# Antibody Fv variants against an SCP2 domain-containing protein

The target was an SCP2 domain-containing protein from Actinomycetota.

Target sequence: MNKEIFNYLETVTQSLNINNKDNLNKIYLQIISDEDITTINLGNSNIGFENEVDYLIIKMDESTFFNLKDNKKHPEDLMFDEKIKIKGNLDLLK

Starting Fv, with heavy (HC) and light (LC) chains each numbered sequentially: VH: EVQLVESGGGLVQPGRSLRLSCTASGFTFSNAWMSWVRQAPGKGLEWVAEIKNEEYNYHTEYAESVKGRFTISRDDSKSIVYLQMNSLRTEDTALYYCTRVVVILGPDLFRISYFIYVWGKGTTVTVSS VL: DIQMTQSPSSVSASVGDRVTITCRASQSVSNYLNWYQQKPGKAPKLLIYAASYLKSGVPSRFSGSGSGTDFTLTISSLQPEDFASYFCQQTLVYPRTFGGGTKVEME

The two are predicted to dock like this:
Amino acid sequence: MNKEIFNYLETVTQSLNINNKDNLNKIYLQIISDEDITTINLGNSNIGFENEVDYLIIKMDESTFFNLKDNKKHPEDLMFDEKIKIKGNLDLLK
Amino acid sequence: EVQLVESGGGLVQPGRSLRLSCTASGFTFSNAWMSWVRQAPGKGLEWVAEIKNEEYNYHTEYAESVKGRFTISRDDSKSIVYLQMNSLRTEDTALYYCTRVVVILGPDLFRISYFIYVWGKGTTVTVSS
Amino acid sequence: DIQMTQSPSSVSASVGDRVTITCRASQSVSNYLNWYQQKPGKAPKLLIYAASYLKSGVPSRFSGSGSGTDFTLTISSLQPEDFASYFCQQTLVYPRTFGGGTKVEME
Repeated sequence: MNKEIFNYLETVTQSLNINNKDNLNKIYLQIISDEDITTINLGNSNIGFENEVDYLIIKMDESTFFNLKDNKKHPEDLMFDEKIKIKGNLDLLK
Repeated sequence: EVQLVESGGGLVQPGRSLRLSCTASGFTFSNAWMSWVRQAPGKGLEWVAEIKNEEYNYHTEYAESVKGRFTISRDDSKSIVYLQMNSLRTEDTALYYCTRVVVILGPDLFRISYFIYVWGKGTTVTVSS
Repeated sequence: DIQMTQSPSSVSASVGDRVTITCRASQSVSNYLNWYQQKPGKAPKLLIYAASYLKSGVPSRFSGSGSGTDFTLTISSLQPEDFASYFCQQTLVYPRTFGGGTKVEME
């Protein structure tokens, strides 16, 4: 797993407004790198999926993550190319 | 090229039924959320119904004005979304658009947006005695 | 249901004018607001999502602002192709209600 991903996520989650922080423990980023799948809890940065009732999983491969982070691809294009997949309660991001 | 083609509109009497179809092409239909939006002659837009994909158990939502009378459904194998319209009223007279709904995440992963990305040309339903 | 009230219902303007359209929600919708453009005889198309994000390919003369209940679409210098009707839509809750529309027409 690329440590740059963890560093970026820590920066982004620290800049969130206070209202979203309670929901971060229910939101997971799942990164696919070759044959490895890493699931990261956005609230505490722990590896693995621990919440089965009310959750959100955002799934993408590593290259998609960097294309989005570095503004190399427009988010609309990534969604239409099915490079980002979402499962669960979208209201957790509201 | 993404296309949505509606059919099944027409002139019907109040109290009758009509089924609209929308054939989709140019995208992976089974991953999309689909909706119907209508526009009465000379009037604004009215959101009517939405159906999510299999990941969300094909969950549906309806405007209060059509709830209990209209049913949205889909056939992923044929890439078709339907609107079954029962107990039609004169106020249901409108141009009915089939639409593709998109939910997108931004670079910060914490901004979601729901919007209608693709609209069909619409099919006209006229409910008149 | 969240009611969306647009004002004005119509505006007469000339090429080069700055045009401002407002949309007011009956309760907070945070930033869950879209703007659509509809030309006569055509289906609408998306201009702005999440209150202020321009859709890919939309000219930079369009801008959106606001949060909560009050939202603004601004066209900084009106062009001939901008004469159309404009609709806001809230997307916080179902039903995903539209405003009544604003027609921008040639003076």

All structures and binding outcomes were computed predictions, not laboratory measurements.

## HC glycine 106 to leucine

With HC glycine 106 changed to leucine, predicted binding rose, and this candidate became the current lead. Either residue only grazed target Leu68 from CDR-H3, but neighbouring contacts shifted. HC Leu105 moved from target Ile86 to Leu68, HC Pro107 reached target Pro75, and HC Val2 replaced HC Val102 against target Phe80. Replacing the flexible glycine may have helped by reshaping the loop.

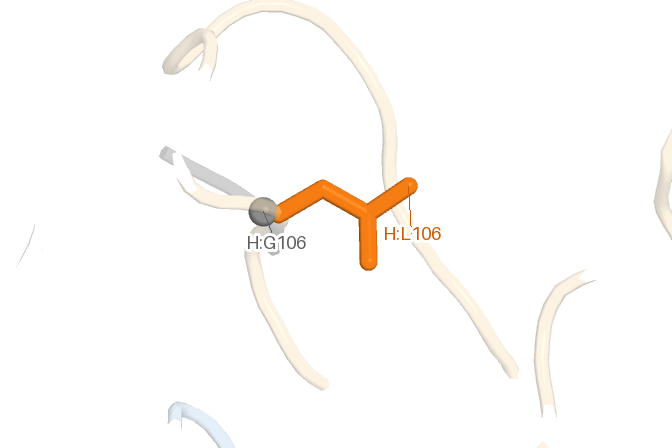
HC glycine 106 to leucine, old residue gray and new orange, with no target residue (blue in other close-ups) near enough to draw. Each close-up shows one of several predicted models, with close polar atoms joined by dashes; the text follows the consensus of the predictions, so the two can differ.

## HC threonine 28 to asparagine, arginine 100 to glycine, proline 107 to methionine and isoleucine 112 to leucine

This candidate was indistinguishable from the current lead in modelled binding and was set aside. HC Asn28 kept the hydrogen bond to target Glu82, and HC Leu112 stayed against target Leu90 and Leu93. HC Gly100 lost the arginine's contact with target Phe80. HC Met107 covered target Tyr8, Phe65 and Leu68, but HC Leu109 left those same residues, so gains and losses may have cancelled.

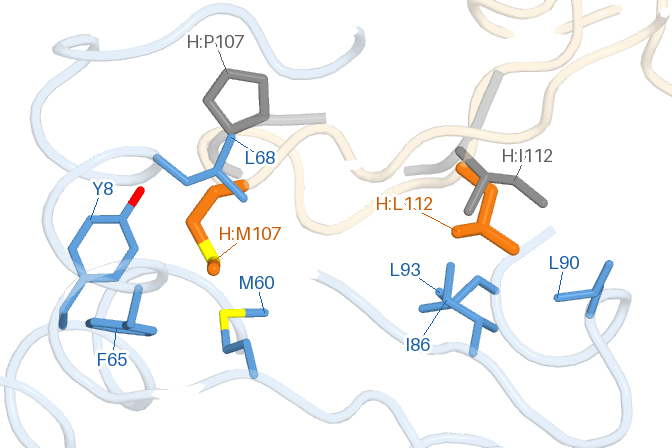
HC proline 107 to methionine and isoleucine 112 to leucine, with target Tyr8, Phe65, Leu68, Leu90 and Leu93.

## HC glutamate 55 to glutamine, tyrosine 56 to asparagine and tyrosine 117 to methionine; LC leucine 92 to threonine

These changes were strongly unfavorable for predicted binding and were dropped. Previously, HC Glu55 had rested on target Lys87, and HC Tyr117 on target Phe80. HC Tyr56 had hydrogen-bonded to the target Gly88 backbone, and the LC Leu92 backbone to target Lys94. The candidate could not be placed reliably, leaving its contacts unknown. Losing the aromatic rings was a plausible cause, although no change was isolated.

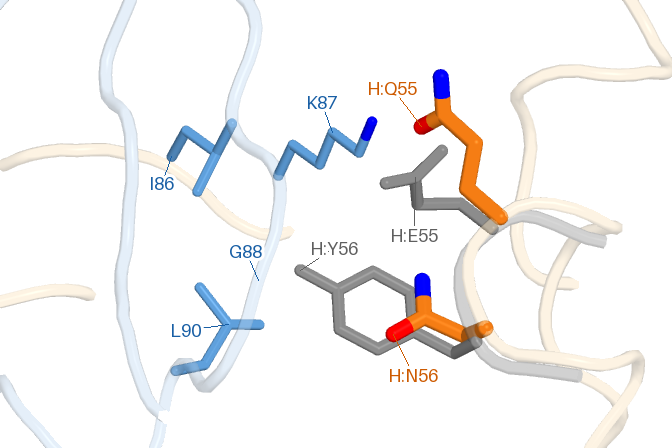
HC tyrosine 56 to asparagine and glutamate 55 to glutamine, with target Ile86, Lys87, Gly88 and Leu90.

## HC leucine 105 to valine

After HC leucine 105 became valine, the Fv was predicted to bind as before, and leucine stayed. Valine kept target Ile58 and exchanged Leu68 for Ile86, apparently an even trade between hydrophobic partners.

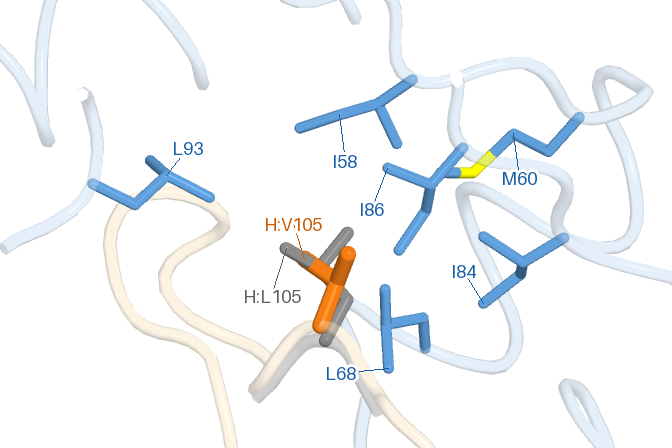
HC leucine 105 to valine, with target Ile58, Leu68 and Ile86.

## HC valine 102 to leucine

Changing HC valine 102 to leucine raised computed binding, giving a new current lead. Valine had only brushed target Met79, whereas leucine lay against Glu76, Met79 and Phe80. HC Phe115 also gained contact with target Glu76. The longer side chain probably filled space beside this target helix.

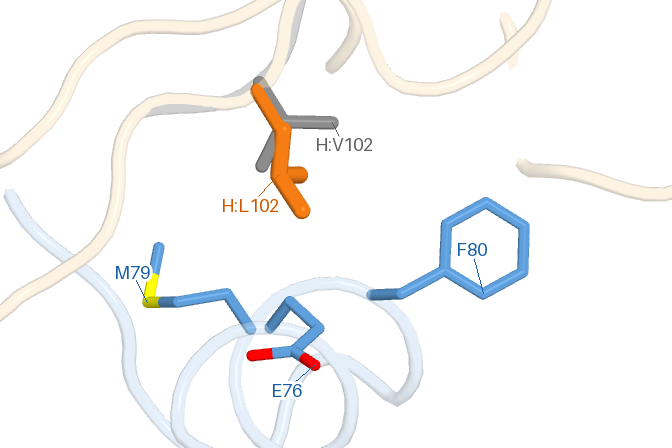
HC valine 102 to leucine, with target Glu76, Met79 and Phe80.

## HC isoleucine 104 to leucine

Set against the current lead, HC isoleucine 104 to leucine was far inferior in predicted binding and was discarded. Both isomers touched target Pro75, Glu76 and Met79, so the contacts did not explain the drop. Isoleucine branches at its β-carbon, nearer the backbone, which may have mattered for loop shape.

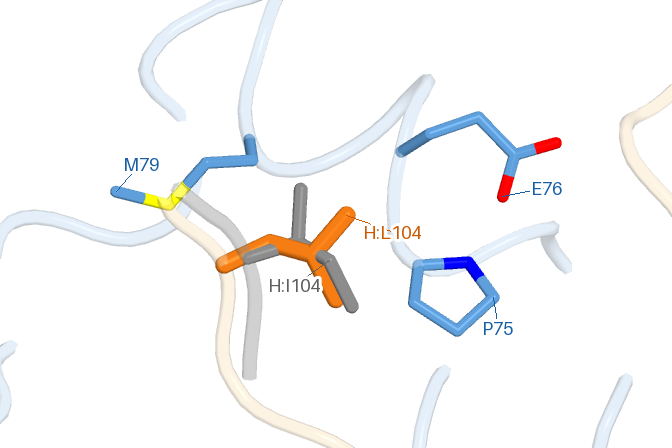
HC isoleucine 104 to leucine, with target Pro75, Glu76 and Met79.

## HC threonine 28 to histidine

HC threonine 28 to histidine, in CDR-H1, was neutral for modelled binding and was not kept. Histidine preserved the hydrogen bond to target Glu82 and added packing there, while LC Arg96 no longer sat near the similarly charged target Lys94. Neither difference brought an evident benefit.

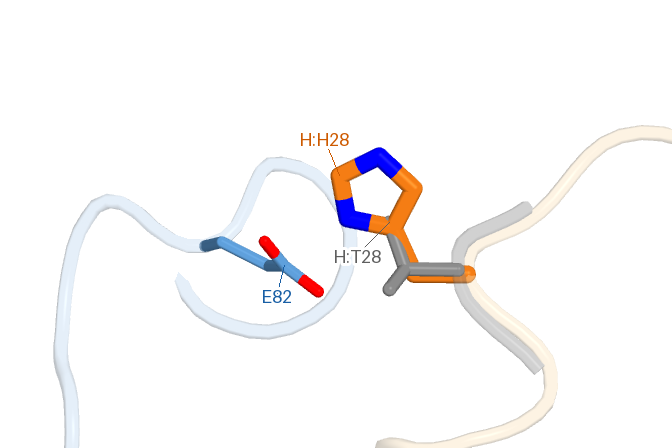
HC threonine 28 to histidine, with target Glu82.

## HC isoleucine 104 to valine

With HC isoleucine 104 changed to valine, the Fv was expected to bind more readily and became the current lead. Valine retained target Pro75, Glu76 and Met79, and LC Tyr32 gained a hydrogen bond to the target Leu93 backbone. Taken with the leucine result, this suggested that a compact, β-branched residue fitted best.

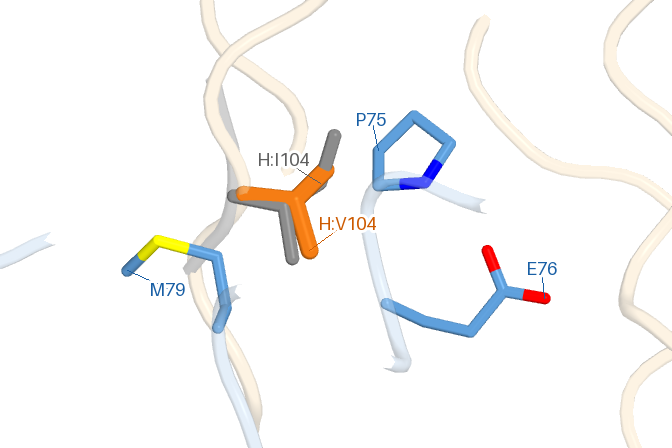
HC isoleucine 104 to valine, with target Pro75, Glu76 and Met79.

## LC leucine 92 to phenylalanine

When LC leucine 92 became phenylalanine, predicted binding held steady, and the current lead stood. This CDR-L3 residue hydrogen-bonded to target Lys94 through its backbone, which probably explained its tolerance of a larger side chain. LC Tyr32 lost its bond to target Leu93.

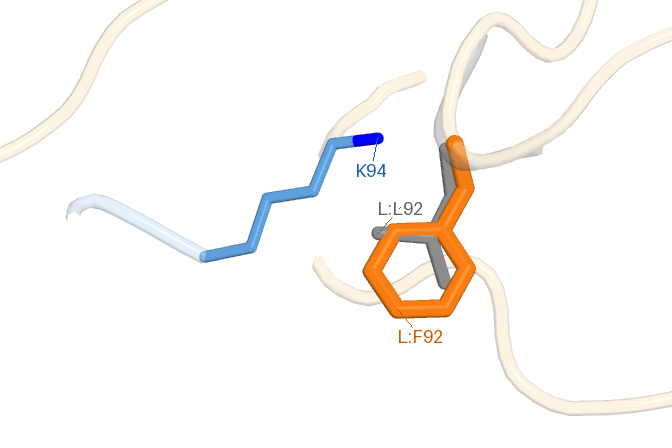
LC leucine 92 to phenylalanine, with target Lys94.

## HC leucine 109 to proline

HC leucine 109 to proline matched the current lead in computed binding and was not adopted. Proline left target Tyr8, Phe65 and Leu68 for Ser15. HC Leu106 took over target Pro75 from HC Val104 and Pro107, and HC Phe110 lost target Thr13. The contacts did not explain why so much rearrangement was tolerated.

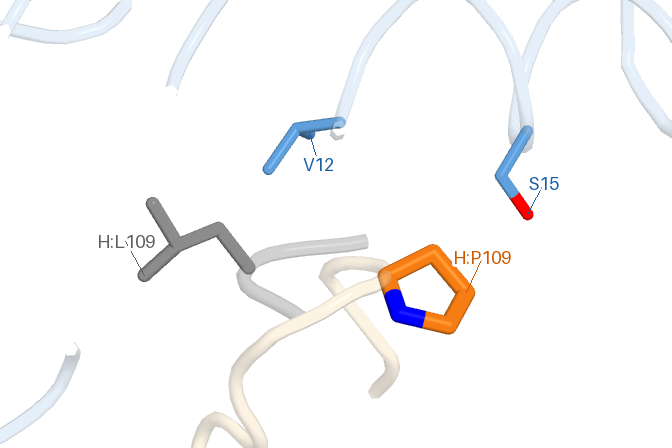
HC leucine 109 to proline, with target Val12 and Ser15 and the old binder overlaid on the new pose.

## HC tyrosine 114 to arginine

The predicted effect of HC tyrosine 114 to arginine was neutral, so tyrosine remained. Tyrosine had made no stable target contact, and arginine only skimmed target Leu90, consistent with a peripheral position. The LC lost its hydrogen bonds to target Leu93 and Lys94, perhaps offset by the separation of LC Arg96 from target Lys94.

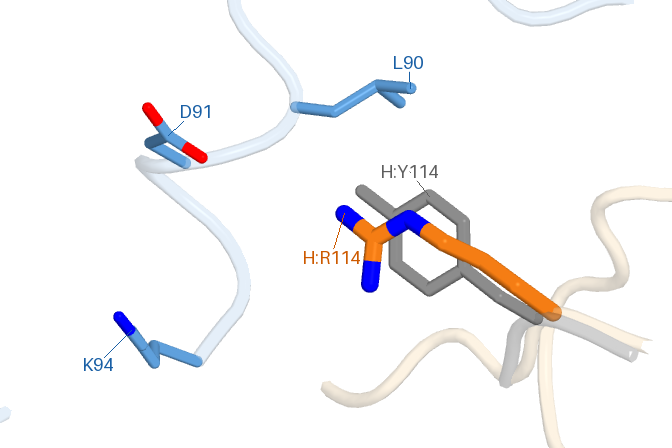
HC tyrosine 114 to arginine, with target Leu90, Asp91 and Lys94.

## LC serine 56 to glycine

With LC serine 56 changed to glycine in CDR-L2, the Fv was modelled to bind as before, and serine was retained. Contact with target His74 disappeared, as did the bond from LC Tyr32 to target Leu93. The hydrogen bond to target Glu76 survived, presumably because it required only the LC backbone.

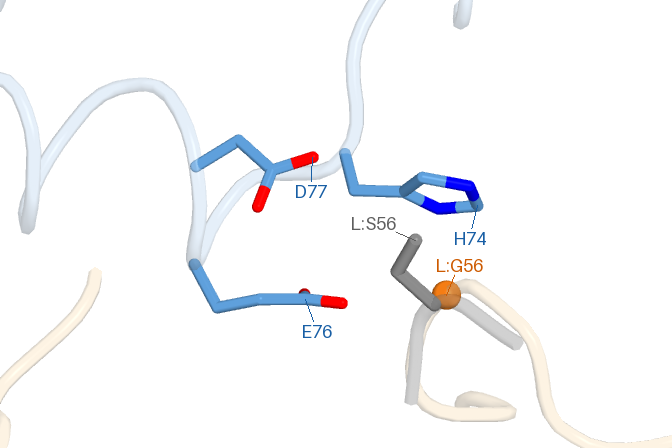
LC serine 56 to glycine, with target His74, Glu76 and Asp77.

## HC leucine 106 to asparagine, aspartate 108 to lysine and leucine 109 to asparagine; LC serine 56 to glycine

Predicted binding fell with these changes, and none was carried forward. HC Asn106 and Lys108 lost their predecessors' faint contacts, while HC Asn109 gave up target Tyr8, Phe65 and Leu68 and merely grazed Leu16. HC Leu105 and Phe110 also lost packing, and new contacts around target Pro75, Glu76 and Asp77 did not compensate. Because the LC change alone had been neutral, the likely cause was the HC group, which made the loop more polar beside a hydrophobic surface.

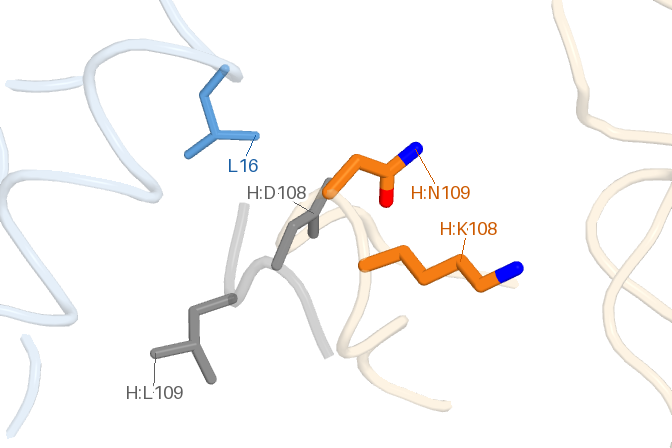
HC leucine 109 to asparagine and aspartate 108 to lysine, with target Leu16 and the old binder overlaid on the new pose.

## HC leucine 105 to isoleucine, leucine 109 to phenylalanine and phenylalanine 110 to leucine; LC tyrosine 32 to tryptophan

This candidate was superior in modelled binding and replaced the current lead. HC Ile105 held target Ile58 and Leu68 while adding Ile86. HC Phe109 kept target Tyr8, Phe65 and Leu68 and extended to Met60 and Lys69. The smaller HC Leu110 retained target Val12, Thr13 and Leu16 but released Leu24 and Leu42.

LC Trp32 stayed against target Lys94 without the tyrosine's bond to target Leu93, and LC Ser56 gained a hydrogen bond to target Asp77. Broader hydrophobic packing at HC positions 105 and 109 may have contributed, but no single change could be credited.

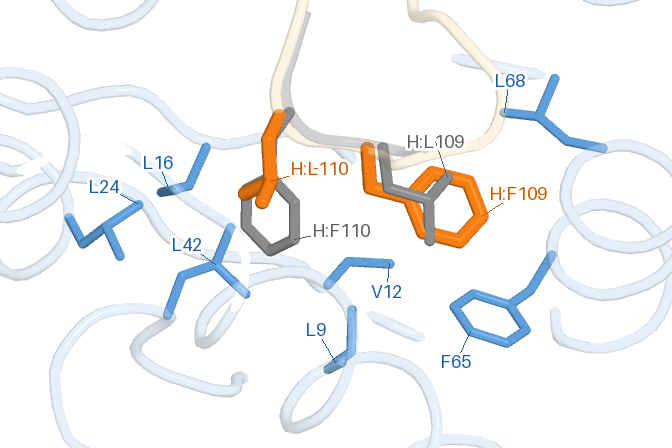
HC leucine 109 to phenylalanine and phenylalanine 110 to leucine, with target Val12, Leu16, Leu24, Leu42, Phe65 and Leu68.

## HC phenylalanine 109 to proline

HC phenylalanine 109 to proline was unfavorable for predicted binding and was rejected. Proline surrendered all the ring's contacts and scarcely reached target Leu16. HC Ile105, Pro107 and Leu110 also lost interactions, despite gains at target Pro75, Asp77 and Leu93. Proline had been tolerated in place of leucine, so the loop containing phenylalanine probably had more to lose.

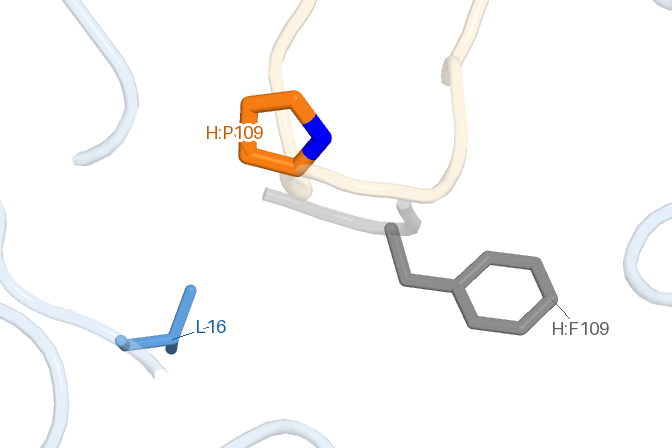
HC phenylalanine 109 to proline, with target Leu16 and the old binder overlaid on the new pose.

## The final design and what the predictions favored

The best design combined HC Leu102, Val104, Ile105, Leu106, Phe109 and Leu110 with LC Trp32. Its interface was confidently modelled, and its predicted binding was far better than that of the starting Fv.

Final sequence: VH: EVQLVESGGGLVQPGRSLRLSCTASGFTFSNAWMSWVRQAPGKGLEWVAEIKNEEYNYHTEYAESVKGRFTISRDDSKSIVYLQMNSLRTEDTALYYCTRVLVVILPDFLRISYFIYVWGKGTTVTVSS VL: DIQMTQSPSSVSASVGDRVTITCRASQSVSNWLNWYQQKPGKAPKLLIYAASYLKSGVPSRFSGSGSGTDFTLTISSLQPEDFASYFCQQTLVYPRTFGGGTKVEME

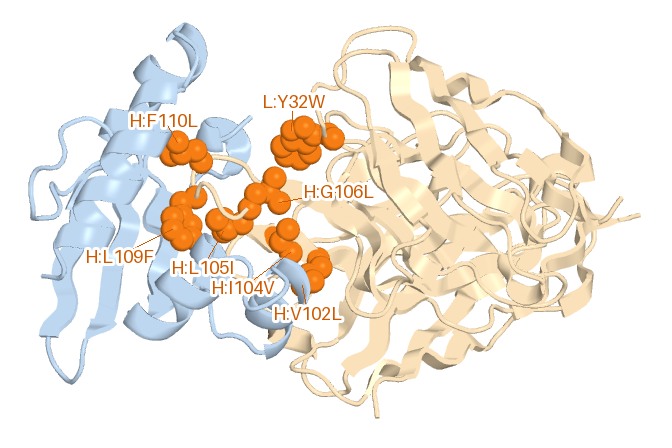
The final complex, target pale blue and binder pale orange, with side chains that differ from the start as orange spheres.

The predictions favored an interface carried by a hydrophobic CDR-H3. Against the target helix spanning Pro75 to Phe80, they preferred leucine at HC 102 and a small, β-branched valine at HC 104. Leucine outperformed glycine at HC 106. HC Ile105, Phe109 and Leu110, favored as a group with LC Trp32, covered the nonpolar surface around target Tyr8, Val12, Ile58, Phe65 and Leu68.

Around this core, the predictions supported keeping a hydrogen-bonding side chain at HC 28 for target Glu82 and, less certainly, the tyrosines at HC 56 and 117. HC 114, LC 56 and LC 92 tolerated the single changes tried. The changes to avoid were leucine at HC 104, proline in place of HC Phe109, and combined polar substitutions at HC 106, 108 and 109.